Engineer: What is the target?

Analyst: It is the CRISPR-associated endoribonuclease Cas2 from Bacillota, possibly just one domain. All structures and binding outcomes here are model predictions rather than measurements.

Engineer: The target sequence is: MEREDYFFEVDENKSIRKVFVLIIYDIVDNRKRQRFAKWLSGYGVRVQKSAFEAHLRKNKFDKLVKGIPKRIGTQDSVRIYKINGKGQIISWGKDDSEDSEDIIVI

The starting nanobody is: EVQLVESGGGLVQPGGSLRLSCAASGVISGLNAMGWFRQAPGKGREFVATHLSGTLFSRTNYADSVKGRFTISRDNAGNSVYLQMNSLRAEDTAVYYCLFHNLLLSASRGQARYWGQGTQVTVSS

The two are predicted to dock like this:
């Protein structure tokens, strides 16, 4: 029944558990920035210029994280805030060294 | 620029209660978090509680050590955050700092994080 489904769902429910993420980016090239935003539309919705929010299961979150480095250059930056988990800031690009503060925001 | 002013700290006996307030001045809009960190003597700052505010959502988070005893809240305008601290223990003794974090700013685009001056909470017999 549902209790037995809960026990078998523990591993499967972990895979369906969603995390809230905010993706904030600064991509210098206009065409690359537009292409990046279009790609992000498959994950979430725009909340501001150069910012998206998404509610993702783990597998889709992992795809997002793996997809970012190959879509940006050395002058670009991307930051993800992961709200419901440890490791709440993931950064790429020019500004990643500026996130060394040990502060839990969310 | 945001300025933060904490108040409400003091001396209280174990089991007692305090309510901390933090008022933010300046422009508060968009995706941001306000919350509380604390620092006991000789230790680093530790997370206590946050209130994340977005366009169509809000979320609160708590450190495990304070869950069920502390409650964070935020006024409707979003300019003030409060920490109701109940069932206080000696280990809650610390300077409590208010934090504001504009999550839409990177460090290269301006100051994204602001700290208050701190307010002392002392739990002692």
């Amino acid at each position: 029944m549902e209790r037995e489904d809960y026990f078998f769902e523990v591993d499967e429910n972990k895979s369906i558990r969603k995390v809230f993420v905010l993706i904030i980016y600064d991509i210098v090239d206009n065409r690359k920035r537009q292409r990046f935003a279009k790609w992000l539309s498959g994950y979430g919705v725009r909340v501001q210029k150069s910012a998206f929010e998404a509610h993702l299961r783990k597998n889709k979150f992992d795809k997002l994280v793996k997809g970012i480095p190959k879509r940006i250059g050395t002058q670009d930056s991307v930051r993800i805030y992961k709200i419901n988990g440890k490791g709440q800031i993931i950064s790429w690009g020019k500004d990643d060294s500026e996130d060394s503060e040990d502060i839990i925001v969310i | 620029e945001v300025q933060l002013v904490e108040s409400g700290g003091g001396l209280v006996q174990p089991g007692g209660s305090l309510r901390l307030s933090c008022a933010a001045s300046g422009v508060i809009s968009g995706l941001n978090a306000m919350g509380w960190f604390r620092q006991a003597p000789g230790k680093g700052r530790e997370f206590v509680a946050t209130h994340l505010s977005g366009t169509l959502f809000s979320r609160t988070n708590y450190a495990d050590s304070v869950k069920g005893r502390f409650t964070i809240s935020r006024d409707n305008a979003g300019n003030s955050v409060y920490l109701q601290m109940n069932s206080l223990r000696a280990e809650d003794t610390a300077v409590y700092y208010c934090l504001f974090h504009n999550l839409l700013l990177s460090a290269s685009r301006g100051q994204a994080r602001y700290w208050g001056q701190g307010t002392q909470v002392t739990v002692s017999s």

Where is the site?

Analyst: Numbering each chain sequentially, it spans target strands bearing F20, L22, V47, E53 and Y81, the I83–G87 loop, and the tail ending at I106.

Engineer: What do the binder edits G54L in CDR2 and L105K in CDR3 do?

Analyst: The start has no reliable pose, so there are no earlier contacts to compare. The pair is predicted to strengthen binding and becomes the parent sequence. L54 rests against target L22 and E53, while K105 only grazes target R79. Leucine plausibly supplies nonpolar surface that glycine lacks, though neither edit is isolated.

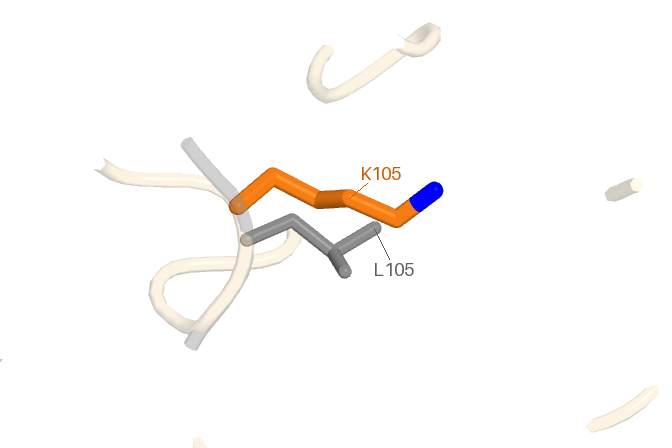
L105K has no target residue near enough to draw; close-ups show old side chains gray, new ones orange and target residues blue. In every panel, a dashed line is a polar contact in that particular model; the text counts only contacts that most of the models share.

Engineer: And F57L with R59I, in CDR2?

Analyst: Both original residues contact target I83, and F57 also meets target F20. The variant underperforms in silico, with no dependable pose. The shorter side chains may cover this patch less well.

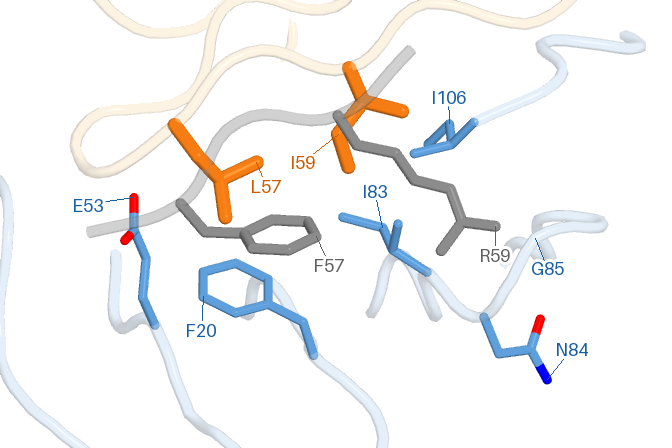
R59I and F57L are shown with target F20, I83 and N84.

Engineer: What about L56R, F57Y and CDR3's R109N?

Analyst: L56 lies against target V47 and E53, its backbone hydrogen-bonding to E53. F57 covers target F20 and I83, and R109 has no stable partner. This set is computed to be unfavorable. R56 merely brushes E53, Y57 keeps only I83, and binder L54 loses target L22, despite new contacts with the target's tail. Arginine may suit the nonpolar V47 poorly.

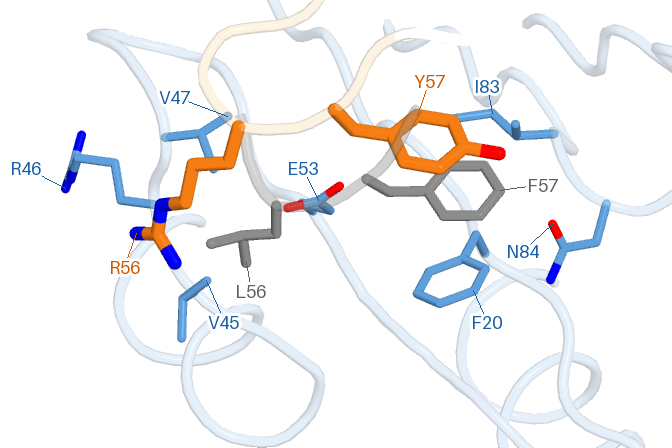
F57Y and L56R appear beside target F20, V47, E53 and I83.

Engineer: How do T50V and L54K fare in CDR2?

Analyst: T50 skims target V105 and I106, while L54 contacts target L22 and E53. Together the edits are predicted to weaken binding. The pose shifts, with V50 still skimming the tail and K54 just reaching target Q48. Lysine forms no salt bridge with E53, suggesting that packing matters more here than charge.

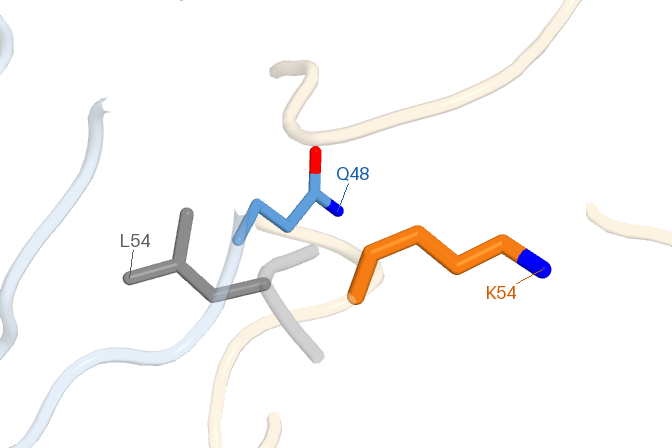
L54K is shown near target Q48, with the old binder overlaid on the new pose.

Engineer: Suppose CDR2 takes L52E, L54F and R59I.

Analyst: L52 sits against target I83 and I106, L54 against target L22 and E53, and R59 against I83. The variant underperforms badly in silico and has no trustworthy pose. Placing a carboxylate between isoleucines is probably costly, but any of the edits could contribute.

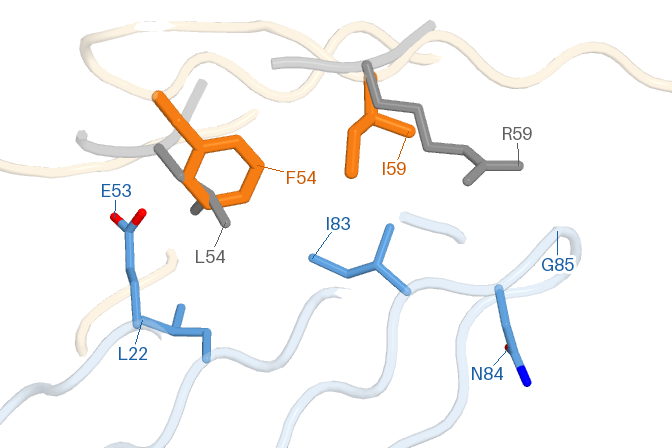
R59I and L54F are overlaid on the earlier pose, near target L22, E53 and I83.

Engineer: What happens with L31R, F57Y and L99F?

Analyst: CDR1's L31 contacts target L22 and Q48, F57 meets target F20 and I83, and CDR3's L99 has no lasting contact. The combination is computed to be strongly unfavorable, leaving the pose uncertain. A charge beside L22 is one plausible cause.

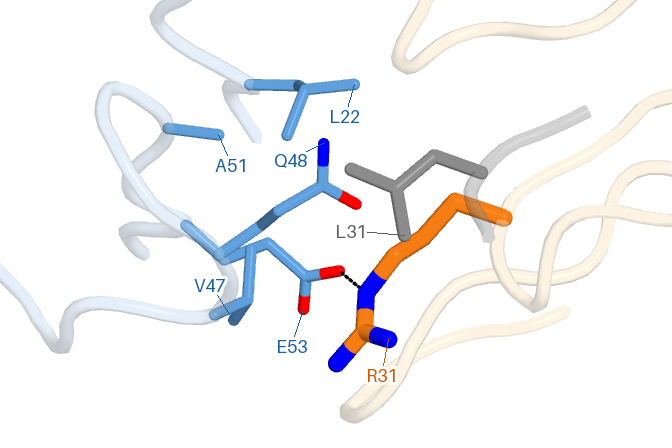
L31R is drawn with target L22, V47 and Q48.

Engineer: And L54N, F57W and CDR3's H101L?

Analyst: L54 and F57 cover target L22, E53, F20 and I83, while H101 grazes target Y81 and I104. Binding is predicted to weaken sharply, and no convincing pose emerges. Asparagine may be too polar, or tryptophan too bulky.

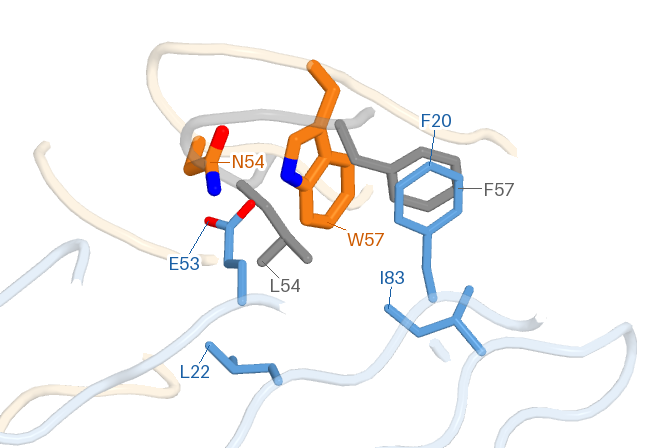
F57W and L54N are placed on the earlier pose beside target F20, L22, E53 and I83.

Engineer: What of R109N and R113H in CDR3?

Analyst: R109 has no regular partner, but R113 leans on target I104 and forms a salt bridge with target E101. The pair underperforms in silico, without a reliable pose. Histidine, shorter and mostly neutral, probably cannot replace that bridge.

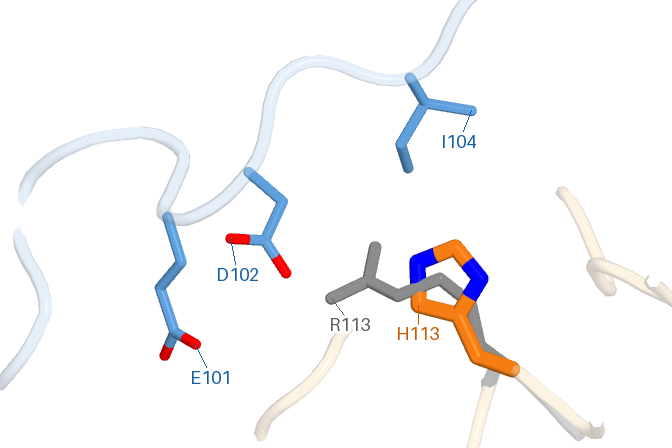
R113H appears with target E101, D102 and I104.

Engineer: How about L31I, R109G and R113K?

Analyst: L31 touches target L22 and Q48, R109 is free, and R113 engages target E101 and I104. The result is computed to be unfavorable. I31 retains only L22, G109 stays free, and K113 bridges to target D102 instead. Binder L54 trades target L22 for I83, which binder F57 loses. Shape seems to matter even when charge and hydrophobicity are preserved at 113 and 31.

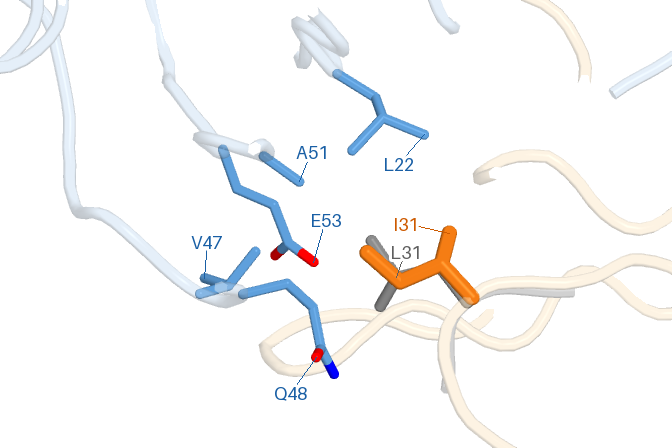
L31I is shown among target L22, V47 and Q48.

Engineer: What do T50L and CDR3's S106A do?

Analyst: T50 lightly touches target V105 and I106, and S106 lightly touches target R79. The edits are predicted to weaken binding, and the pose becomes unreliable. Such faint contacts do not explain the loss.

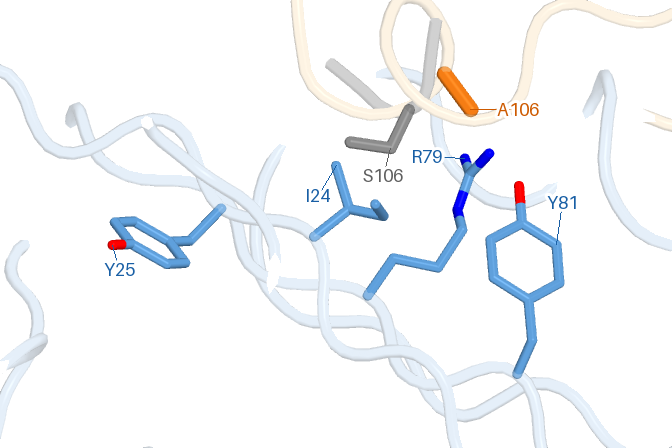
S106A is drawn near target I24, R79 and Y81.

Engineer: And CDR1's G30S with L52K and R109K?

Analyst: G30 brushes target Q48, L52 contacts target I83 and I106, and R109 has no fixed partner. In silico, the variant underperforms by a wide margin, lacking a credible pose. As with glutamate earlier, a charge at 52 may be unwelcome among nonpolar neighbors.

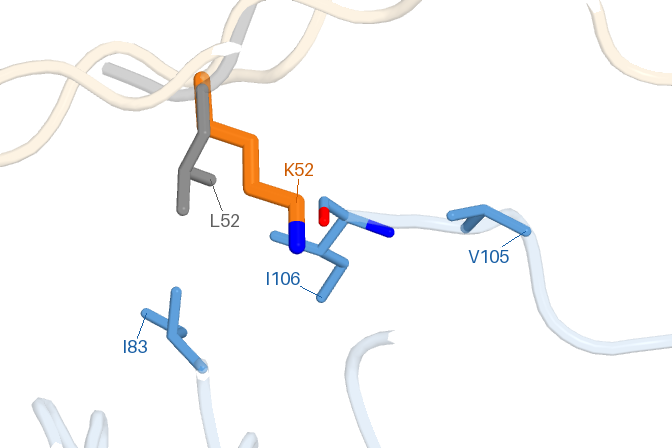
L52K is overlaid on the earlier pose beside target I83, V105 and I106.

Engineer: What about L103Y, A107Q and R109K, all in CDR3?

Analyst: Only L103 has steady contacts, with target L22 and Y81. Predicted binding is about unchanged, so the parent sequence stays. Y103 keeps both partners and hydrogen-bonds to the backbone of target V105, while Q107 and K109 remain free. The pose shifts and binder F47 loses V105, so gains and losses may cancel.

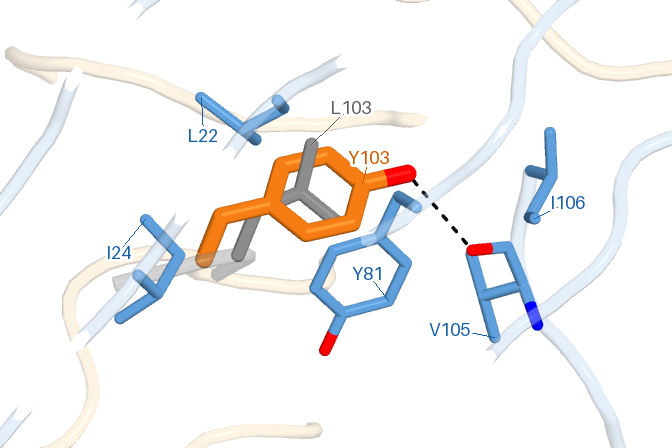
L103Y appears with target L22, Y81 and V105.

Engineer: How do F57Y, L99Y and CDR3's L104A fare?

Analyst: F57 contacts target F20 and I83, L99 nothing consistently, and L104 target Q48. This variant is computed to be strongly favorable and becomes the parent sequence. Y57 keeps both partners, Y99 grazes target V105, and A104 skims target I24 and Q48. Binder F37 now meets target I103, and binder T50 hydrogen-bonds to target I106's backbone. The tail may settle better, but no single edit earns the credit, and F57Y also appears in losing variants.

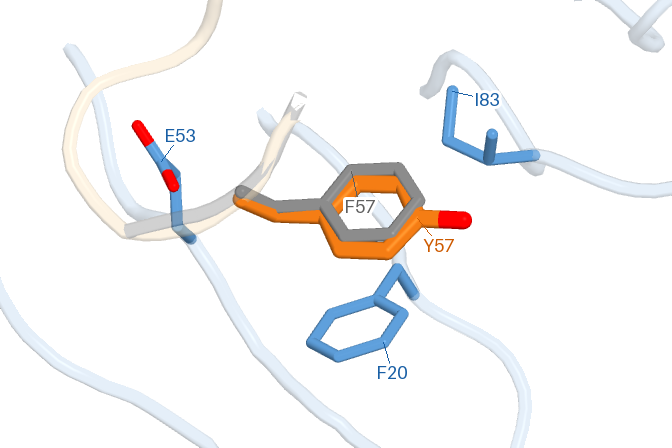
F57Y is shown with target F20, E53 and I83.

Engineer: What follows from Y57F, Y99H and R109S?

Analyst: Y57 covers target F20 and I83, Y99 grazes target V105, and R109 now forms a salt bridge with target D26. The variant outperforms in silico and takes over as the parent sequence. F57 holds the same partners, H99 and S109 have no persistent ones, and binder T50 loses its hydrogen bond. These contacts do not explain the gain.

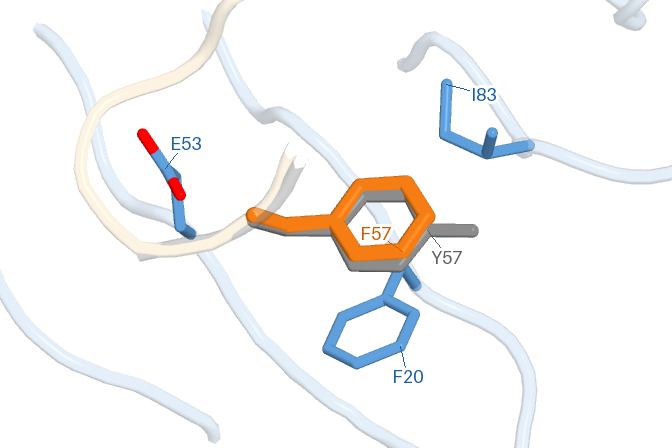
Y57F is drawn beside target F20, E53 and I83.

Engineer: And L54R with T55I, in CDR2?

Analyst: L54 contacts target L22 and E53. T55 rests on target V47 and hydrogen-bonds to E53 through both backbone and side chain. The pair is predicted to weaken binding greatly, with no secure pose. Isoleucine lacks threonine's hydroxyl, and arginine may disrupt packing at L22.

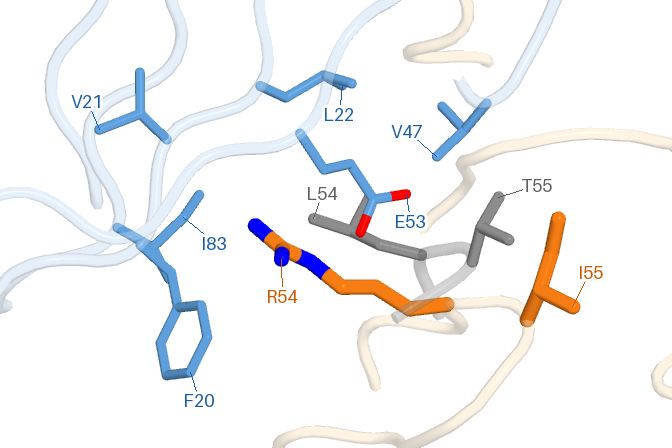
L54R and T55I are laid on the earlier pose near target L22, V47 and E53.

Engineer: What about L52R, L56F and R59M?

Analyst: L52 and R59 touch target I83, with R59 also hydrogen-bonding to the backbone of target G85 and I106. L56 contacts target V45, V47 and E53. The set is computed to be highly unfavorable, and no clear pose survives. Likely costs include a charge at 52, crowding at 56 and methionine's inability to replace arginine's hydrogen bonds.

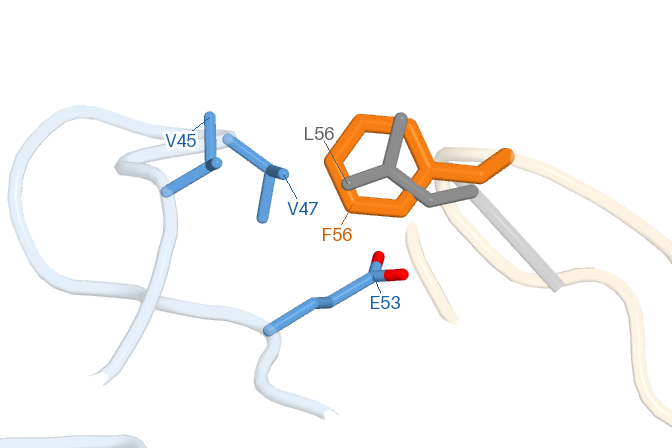
L56F is overlaid on the earlier pose with target V45, V47 and E53.

Engineer: Which design is best overall?

Analyst: The one carrying G54L, L99H, L104A, L105K and R109S. It far outperforms the start in silico and has a confidently predicted interface.

Its sequence is: EVQLVESGGGLVQPGGSLRLSCAASGVISGLNAMGWFRQAPGKGREFVATHLSLTLFSRTNYADSVKGRFTISRDNAGNSVYLQMNSLRAEDTAVYYCHFHNLAKSASSGQARYWGQGTQVTVSS

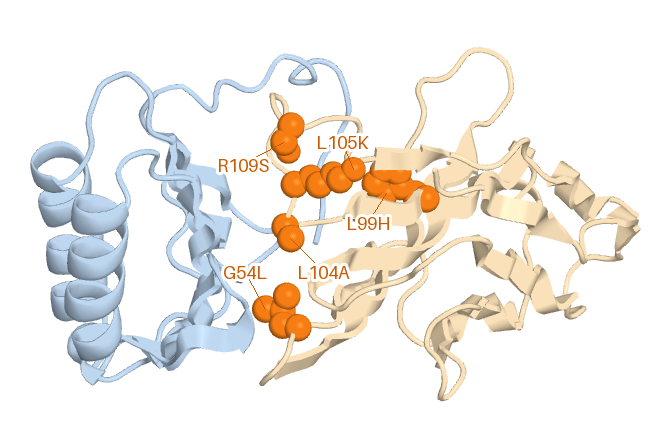
The final complex shows the target pale blue, the binder pale orange and side chains differing from the start as orange spheres.

Engineer: What does this target want from a binder?

Analyst: The predictions favor nonpolar coverage of its strands and I83. On the binder, that means leucines at 31 and 54 against target L22, at 52 against target I83, and at 56 against target V45 and V47. Phenylalanine or tyrosine fits at 57 over target F20, and leucine or tyrosine at 103 beside target Y81.

Polar anchors complete the modelled interface. Binder T55 and the L56 backbone hydrogen-bond to target E53, binder R59 and N61 to target G85's backbone, and binder R113 pairs with target D99 and D102. The predictions argue against charges at binder positions 31, 52, 54 and 56, and against replacing T55, R59 or R113, although every such edit comes bundled with others.